A tryptophan in a loop marks one edge of this site, and beside it run helices rich in leucine, valine and other nonpolar residues. The target is an HTH cro/C1-type domain-containing protein from Xanthomonadaceae, possibly just one domain of it, and the binder is a helical minibinder of 87 residues. All structures and binding outcomes here are predicted by computation, and none is measured.

Target sequence: MSDERQQFSQRLAEAMRTLGYEPRPAVLFRLFNAKYRGRSVSFQTTSRWLNGHSMPEQDKLQVLAALFGIEPQVLRFGKDSKHRVAETQAAWPSGTGARERQVIEAFLALPPKRRELVGELVKALSKT

Starting binder: SPSARLEEKQERVARRAERLVDRAFRRLPPGVSRETLQLIAANLILDAALAEAGGEDEESFIAAFFKSPSFRRLIRAVRRRIRRALQ

Predicted starting complex, target first:
């Protein structure tokens, strides 16, 4: 198993945790397929991404990046060089407004049924 | 009984969602807006509910959960966490 795949799986799990998701295949499976407009990926595909057994294709990488408010290149290649340090700080204060907007955009891009349910929950959370 | 099993599932969802929200909010940078906190929490609650439905009639389970005492307690608890995060 290559270090590259393992590092990707760690970054994916951290990106999920940053937005408060448990980094489990079932969670990723539901999130990804709610947003992805192509043929749904299998549960096993999400498991392989999280276990470091495969890398997503570019279109799927873009969806993952949008879901978690992180740049696709940071998710795929990491941030250990000085040229990429700013991109790896998705969990840090810098760029908070941009990350906030990306999170909102990702949730608003959900299928209509999921948006309706999220909307009901937001309404419940908004009452004092 | 079916009612007792449903109530146990509802309470399990509420506990899991609350843990997920606590974990998520601890990892956020300062300055996250109320709307973003609400969206994050709403998604985590929905995810927990869908995971618990487990291939049963999801629509029916979620509708019942949203009307349950477990859900009302969860919503109050999460609103408190959002208020704390904004201070």
């Amino acid at each position: 198993m290559s270090d590259e795949r393992q590092q990707f799986s760690q970054r994916l799990a951290e990106a999920m945790r940053t937005l408060g998701y448990e980094p489990r295949p079932a969670v990723l499976f539901r999130l990804f397929n709610a947003k992805y407009r192509g043929r749904s990926v299998s549960f096993q595909t999400t498991s392989r991404w999280l276990n470091g057994h495969s890398m997503p294709e570019q279109d799927k990488l873009q969806v993952l990046a949008a879901l978690f408010g992180i740049e696709p290149q940071v998710l795929r290649f990491g941030k250990d060089s000085k040229h990429r340090v700013a991109e790896t700080q998705a969990a840090w204060p810098s760029g908070t407004g941009a990350r906030e907007r990306q999170v909102i955009e990702a949730f608003l891009a959900l299928p209509p049924k999921r948006r309706e349910l999220v909307g009901e929950l937001v309404k419940a959370l908004s009452k004092t | 009984s079916p009612s007792a099993r449903l109530e146990e599932k509802q309470e399990r969802v509420a506990r899991r969602a609350e843990r997920l929200v606590d974990r998520a909010f601890r990892r956020l940078p300062p300055g996250v807006s109320r709307e973003t906190l609400q969206l994050i929490a709403a998604n985590l609650i929905l995810d927990a509910a869908l995971a618990e439905a487990g291939g049963e009639d999801e629509e029916s389970f979620i509708a019942a959960f949203f009307k349950s005492p477990s859900f009302r307690r969860l919503i109050r608890a999460v609103r408190r966490r959002i208020r704390r995060a904004l201070q």

At the start, the binder's helix 2 lies against the target's Glu100, Ile104, Phe107, Leu117 and Leu121, while helices 3 and 4 help cover the stretch from Leu117 to Lys127. Each variant is built on, and compared with, the best design so far, called the reference.

Bearing L39A and A42M, the binder is predicted to bind the target far less strongly. In the reference, its Leu39 rests on the target's Ile104 and Phe107, and its Ala42 on Leu121. The variant has no reliable pose, so one can only infer that removing nonpolar bulk at one spot, adding it at another, or both, spoils the fit.

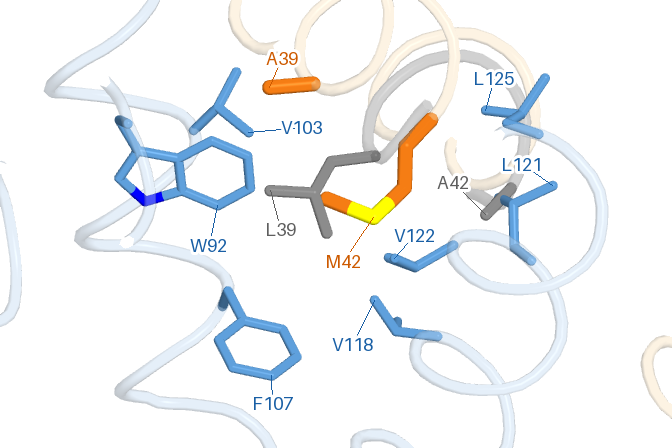
A42M and L39A near the target's Phe107, Val118 and Leu121, with old side chains in gray, new ones in orange and target residues in blue. Dashes in these pictures mark polar contacts in a single prediction; the description keeps to bonds found in a majority of the models.

A41D with A42V leaves the predicted hold on the target much looser. Binder Ala41 only grazes the target's Leu125, and Ala42 sits on Leu121. Again the model cannot place the variant with confidence. A carboxylate beside leucines and a branched side chain in an alanine's space are both plausible causes.

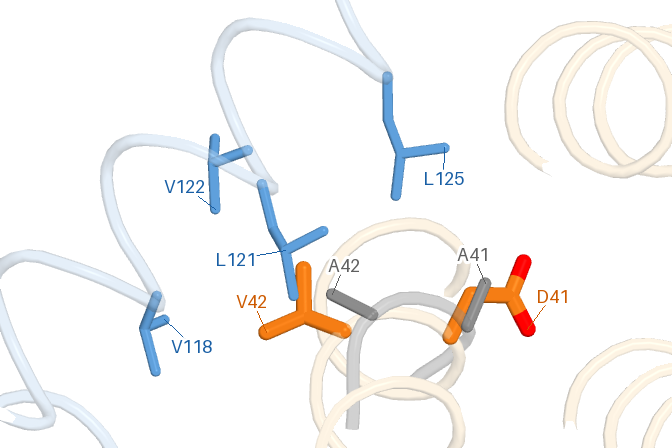
A42V and A41D beside the target's Val118, Leu121, Val122 and Leu125.

If you make L44F and L46F in this binder, computed binding goes down sharply. Binder Leu44 lies against the target's Tyr21 and Leu46 against Leu117, and no dependable pose emerges once they are replaced. Phenylalanine keeps the nonpolar character, so the trouble may be its wider, rigid shape.

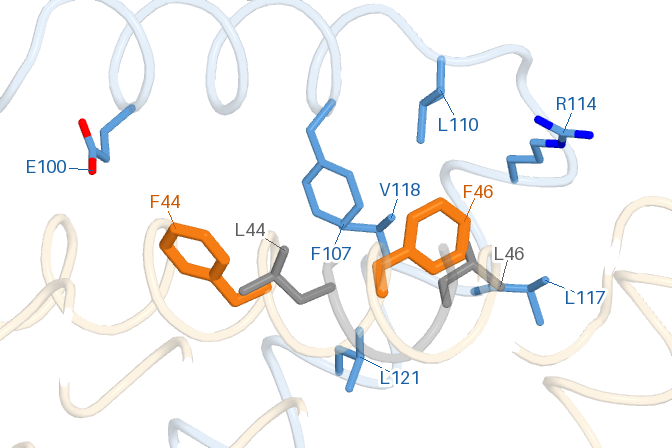
L46F and L44F, with target residues including Arg114, Leu117 and Val118.

Bearing T36I and R79Q, the binder is predicted to bind more strongly. Binder Thr36 leans on the target's Glu100, whereas isoleucine also reaches Val103 and Ile104, as suits a side chain with a hydrocarbon arm in place of a hydroxyl. In helix 4, Arg79 hydrogen-bonds to the backbone of the target's Ala124 and Lys127. Glutamine keeps those bonds and adds one to the Leu125 backbone, though it stops packing against Lys127. Either edit could supply the gain, and both pass into the new reference.

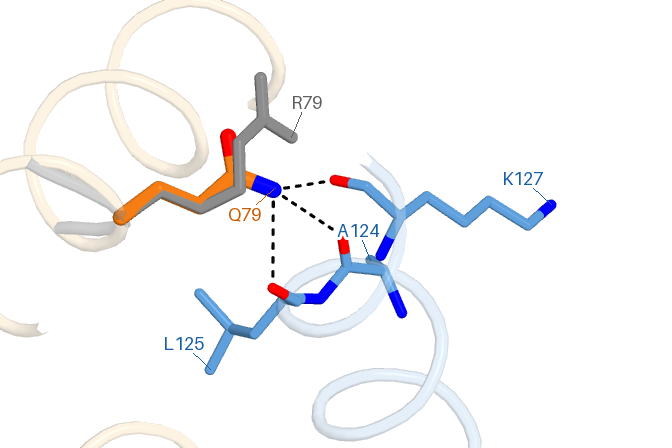
R79Q at the target's Ala124, Leu125 and Lys127, with the old binder superposed on the new pose.

A41E with F66W leaves the modelled hold looser than the reference's. Glutamate at binder position 41 brushes the target's Leu125 as alanine does, and tryptophan at 66 stays on Leu121. The pose moves, however: the binder's Gln38 trades its hydrogen bond to target Ser126 for simple packing, and its Leu46 leaves Arg114. The larger ring or the new charge may be nudging the binder aside.

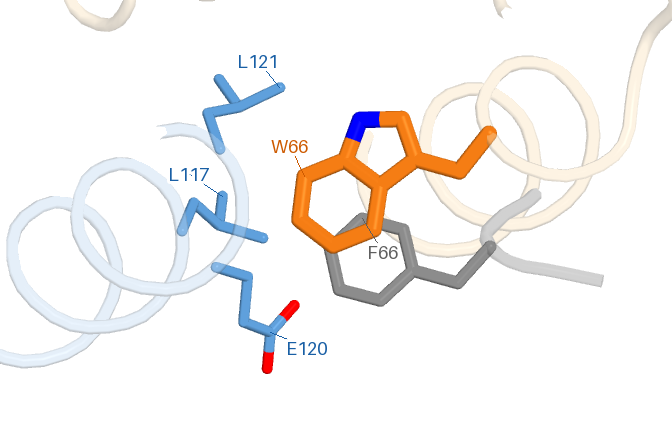
F66W next to the target's Leu117, Glu120 and Leu121.

If you make R16H and F71I, predicted binding goes down. Binder Arg16 has no lasting contact in this reference, while histidine packs against and hydrogen-bonds to the target's Tyr21 and also bonds to its Leu67 backbone. In helix 4, Phe71 covers the target's Leu121 and Ala124, and the shorter isoleucine keeps neither. The new contacts, including small gains elsewhere, apparently do not repay the loss of that ring.

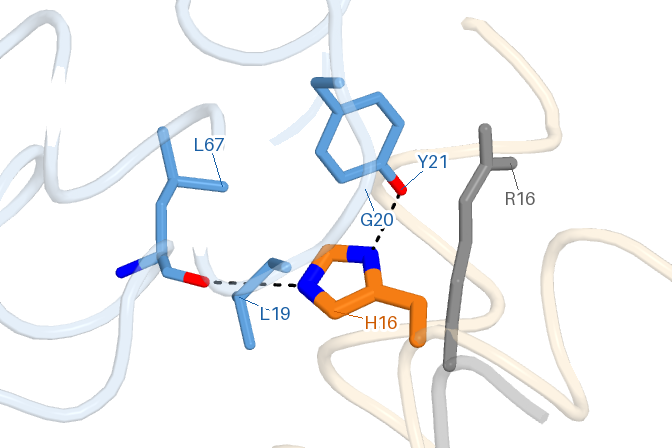
R16H among the target's Leu19, Gly20, Tyr21 and Leu67.

Bearing Q38L and N43M, the binder is expected to bind more strongly. Leucine at binder position 38 gives up glutamine's hydrogen bond to target Ser126, keeps Leu125 and adds Val122. Binder Asn43 hardly reaches the target's Leu110 and Val118, whereas methionine settles on Phe107 and Val118. The pose shifts, bringing the binder's Pro29, Ala42 and Ile45 onto the target's Thr96, Val122 and Leu125, respectively. Both edits replace an amide with a nonpolar side chain facing nonpolar surface, a likely source of the gain, and both are carried forward.

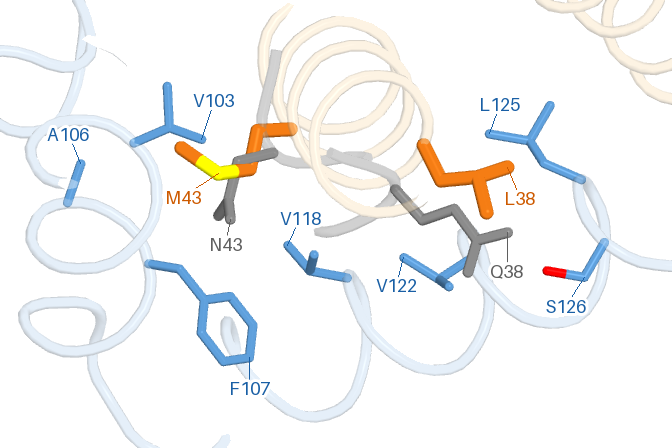
N43M and Q38L with the target's Phe107, Val118, Val122, Leu125 and Ser126.

L50I with E59Q leaves the predicted hold about as it was. Isoleucine at binder position 50 lies on the target's Arg114 just as leucine does. Glutamine at 59 loses glutamate's salt bridge to target Lys113, and binder Ala42 slips off Val122. The salt bridge seems to contribute little, as is common for charge pairs near solvent. The reference stays.

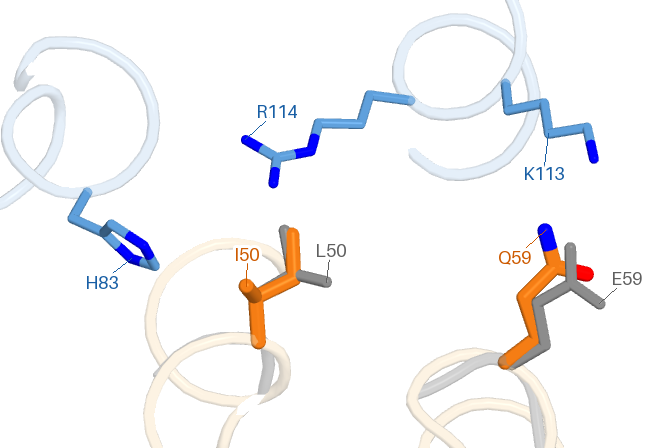
L50I and E59Q near the target's Lys113 and Arg114, with the old binder overlaid on the new pose.

If you make I36M and A42V, modelled binding falls steeply. Methionine at binder position 36 keeps the target's Glu100 and Ile104 but misses Val103. Valine at 42 adds target Val118 to alanine's Leu121 and Val122. Despite some new packing elsewhere, the binder's Ser33 loses its backbone hydrogen bond to Glu100, Met43 leaves Val118 and Ile45 leaves Leu125. Valine may act as a wedge, touching more itself while lifting its neighbors away, although I36M could share the blame.

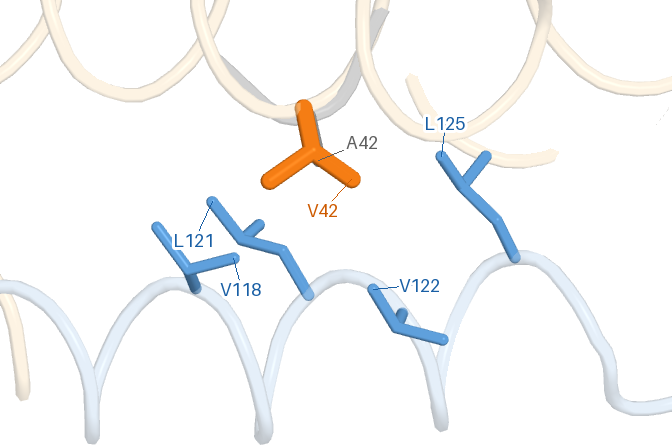
A42V facing the target's Val118, Leu121, Val122 and Leu125, with the old binder superposed on the new pose.

Bearing A24L and L38P, the binder is predicted to bind less strongly. Binder Ala24 has no regular partner, while leucine reaches the target's Ala90, Trp92 and Arg99, with a backbone hydrogen bond to Trp92. Proline at 38 only skims the target's Val122 and Leu125, which leucine covers. The pose changes, and the binder's Pro29 and Ile45 lose Thr96 and Leu125. Proline is short and lacks the backbone NH that helices use, which probably outweighs the new contacts around the tryptophan.

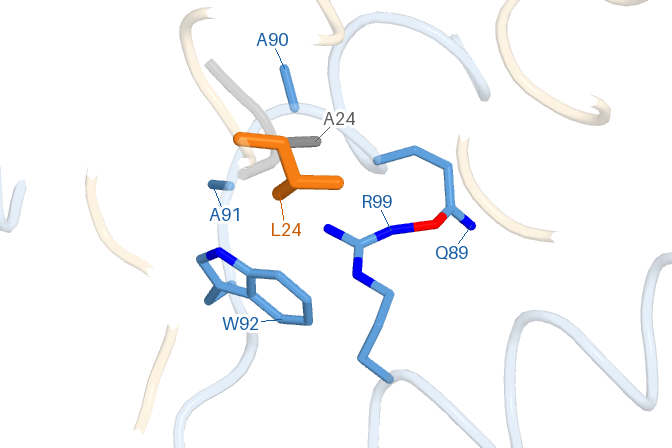
A24L beside the target's Ala90, Trp92 and Arg99, with the old binder overlaid on the new pose.

A42M with L46Y leaves the computed hold far looser. In the reference, binder Ala42 sits against the target's Leu121 and Val122, and Leu46 against Arg114 and Leu117. The variant cannot be placed reliably. Each edit repeats a kind of change seen in earlier large losses, more bulk at 42 or a ring at 46, suggesting little spare room along this face of helix 2.

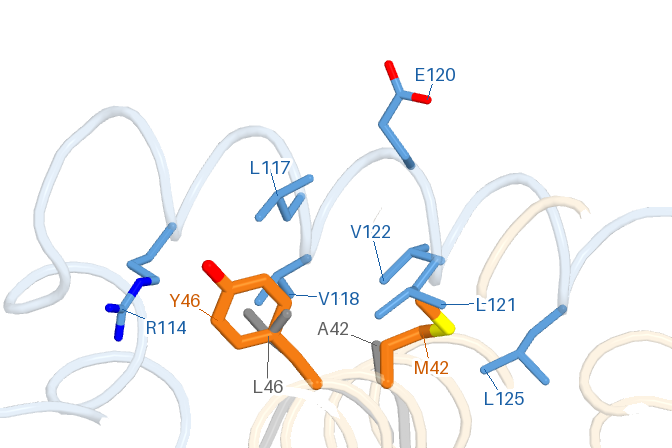
A42M and L46Y near the target's Arg114, Leu117, Leu121 and Val122, with the variant laid over the earlier design's pose.

If you make L20S and A51Y, predicted binding stays roughly put. Neither binder position holds a consistent contact with the target before or after, which probably explains why such different side chains are tolerated. Binder Pro29 comes off target Thr96 without evident cost. Neither edit is kept.

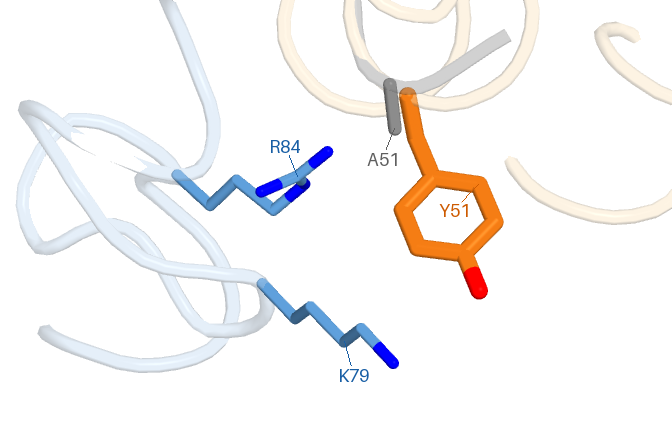
A51Y with the target's Lys79 and Arg84, the old binder superposed on the new pose.

Bearing E11A and A14G, the binder is predicted to bind with essentially unchanged strength. Both positions lie in its helix 1, clear of the target in either design. Glycine tends to weaken a helix, but no such penalty is apparent here, and the reference stands.

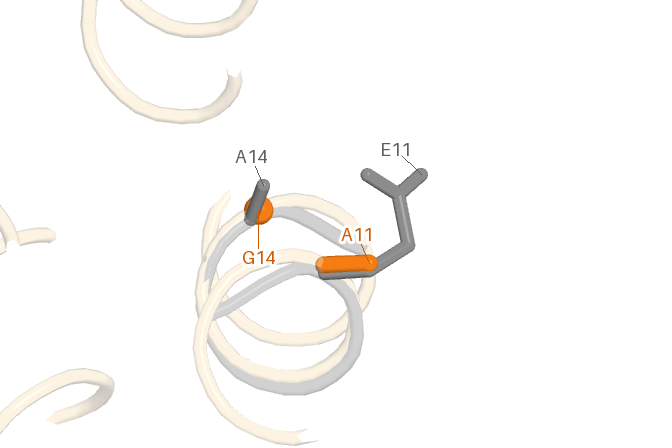
E11A and A14G, with the old binder overlaid on the new pose and no target residue near enough to draw.

L20W with I36K leaves the expected hold looser. Tryptophan at binder position 20 finds the target's Ala86, where leucine has no steady partner. Lysine at 36 retains only target Glu100, losing isoleucine's contacts with Val103 and Ile104. The pose shifts and binder Ser33 loses its backbone hydrogen bond to Glu100. No salt bridge appears between the lysine and that glutamate, so nonpolar cover seems more useful here than an opposite charge.

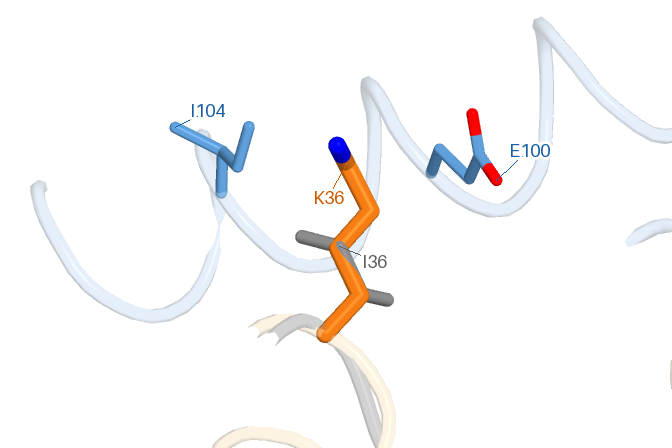
I36K by the target's Glu100 and Ile104, with the old binder superposed on the new pose.

If you make R23Y and A42G, predicted binding goes up. Tyrosine at binder position 23 rests on the target's Gly69, whereas arginine has no persistent contact. Glycine at 42 gives up alanine's packing on target Leu121 and Val122 and only brushes Val118, Leu121 and Leu125. Its neighbors gain, with binder Met43 reaching Leu110 and Leu46 reaching Val118. Removing the methyl group may let helix 2 settle closer, which would fit the losses seen with valine and methionine here, but the tyrosine may contribute too. Both edits join the reference.

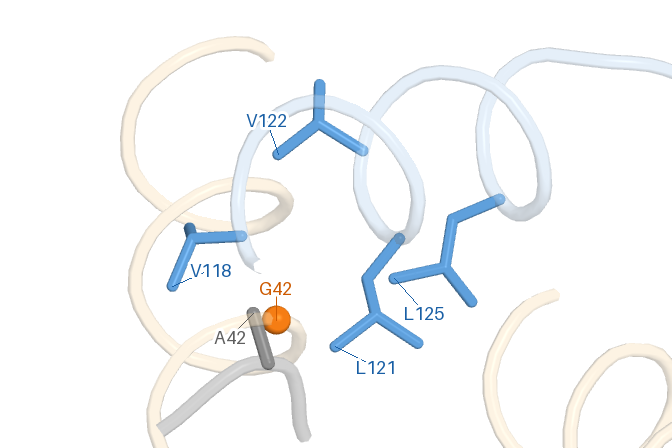
A42G opposite the target's Val118, Leu121, Val122 and Leu125.

Bearing M43F and F66M, the binder is predicted to bind much less strongly. Binder Met43 spans the target's Phe107, Leu110 and Val118, but phenylalanine keeps only Leu110. Methionine at 66 stays on target Leu121 and adds Glu120. Further off, the binder's Pro30 loses its backbone hydrogen bond to Thr96 and its Ile36 leaves Val103. A rigid ring at 43 seems unable to follow the surface as a flexible chain does, though removing the ring at 66 may also cost something.

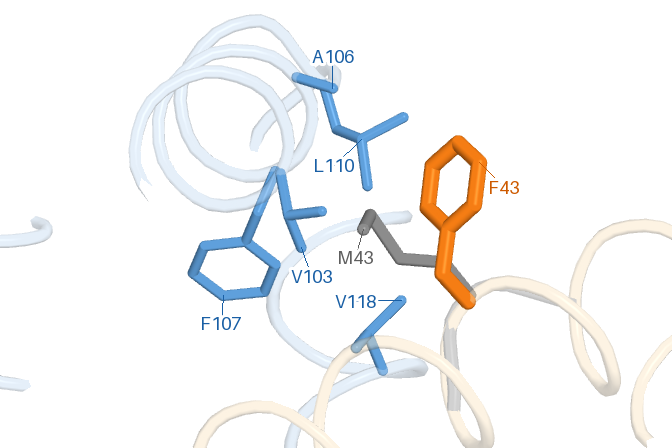
M43F among the target's Val103, Ala106, Phe107, Leu110 and Val118.

E59R with I62L leaves the modelled hold about the same. Arginine at binder position 59 drops glutamate's salt bridge and packing with the target's Lys113, and leucine at 62 makes only glancing contact with Leu117, where isoleucine packs. That even a charge reversal is tolerated supports a minor role for the salt bridge. The reference is retained.

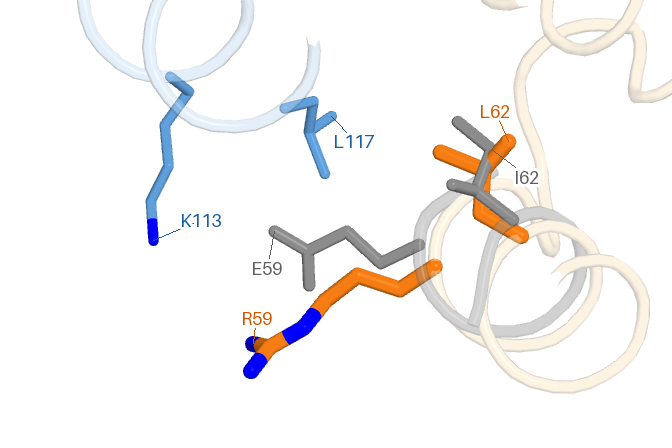
E59R and I62L next to the target's Lys113 and Leu117.

If you make V32I and I45A, computed binding drops a long way. In the binder's loop, isoleucine at 32 packs on the target's Glu100, which valine only grazes. Alanine at 45 still meets target Leu121, but with much less side chain, and binder Gln79 loses its hydrogen bond to the Ala124 backbone. The contacts alone do not explain so large a fall. One possibility is that Ile45 fills space that both the interface and the binder's own core need.

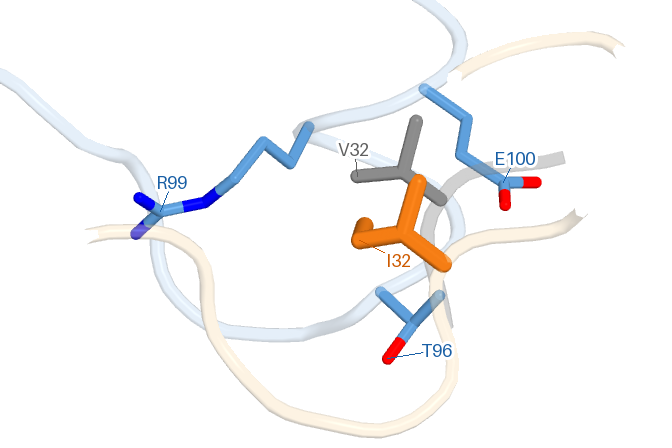
V32I near the target's Thr96, Arg99 and Glu100.

Bearing R27I and L39W, the binder is expected to bind far less strongly. Isoleucine at binder position 27 packs against the target's Trp92, which arginine merely brushes. Binder Leu39 lies on the target's Val103 and Phe107, while tryptophan leaves Val103 and extends to Val118, Gly119 and Val122. The pose is displaced, and the binder's Pro29, Pro30 and Ser33 lose their contacts with Thr96 and Glu100. The indole is probably too large to fit without prying that loop away.

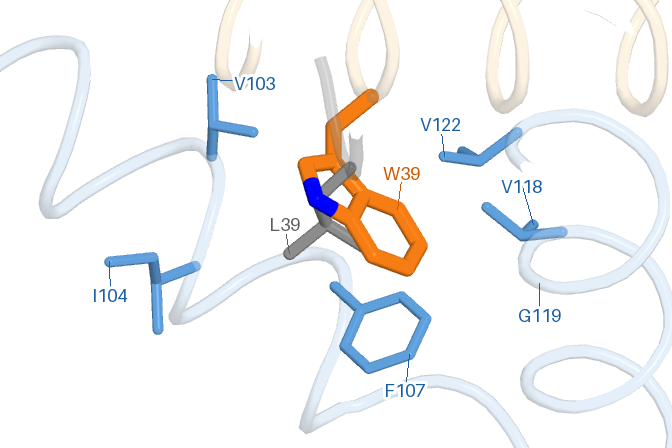
L39W with the target's Val103, Ile104, Phe107, Val118, Gly119 and Val122.

The best design overall carries R23Y, T36I, Q38L, A42G, N43M and R79Q. It is predicted to bind far more strongly than the starting binder, with a confidently modelled interface.

Final binder: SPSARLEEKQERVARRAERLVDYAFRRLPPGVSREILLLIAGMLILDAALAEAGGEDEESFIAAFFKSPSFRRLIRAVQRRIRRALQ

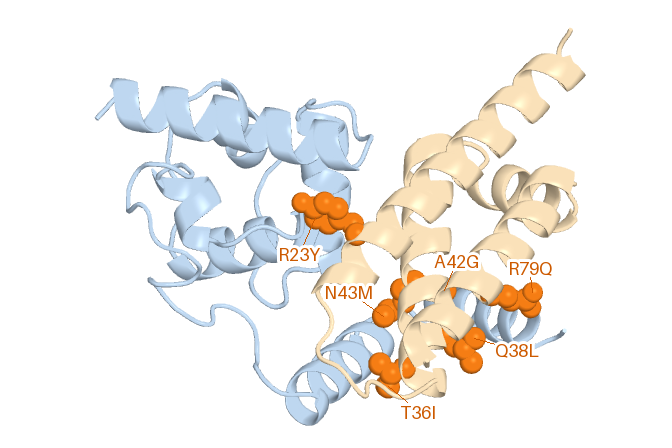
The whole final complex, with the target in pale blue, the binder in pale orange and the side chains that differ from the start as orange spheres.

The predictions favor a binder whose helix 2 fits closely against the target's nonpolar surface, from Val103 and Phe107 across to Val118, Leu121 and Leu125. Because the edits come in pairs, the preference at any single position is an inference. On the binder, the favored side chains are medium-sized and nonpolar: isoleucine at 36 and 45, leucine at 38, 39 and 46, and flexible methionine at 43. Position 42 does best with glycine, and every variant with something larger than alanine there is predicted to bind far less well.

Around that helix, the models favor phenylalanines at binder positions 66 and 71 over the target's Leu121, glutamine at 79 bonding to the target's backbone from Ala124 to Lys127, and tyrosine at 23 against its Gly69. They also favor keeping the backbone hydrogen bonds from binder Pro30 and Ser33 to target Thr96 and Glu100. The salt bridge from binder position 59 and the noncontacting positions 11, 14 and 51 appear to matter little.

The changes to avoid in the binder, on these predictions, are aromatic rings at 39, 43 or 46, alanine at 39 or 45, proline at 38, lysine or methionine at 36, and acidic residues at 41. New contacts at the rim, such as those with the target's Trp92 or Tyr21, do not appear to make up for a poorer fit at the center.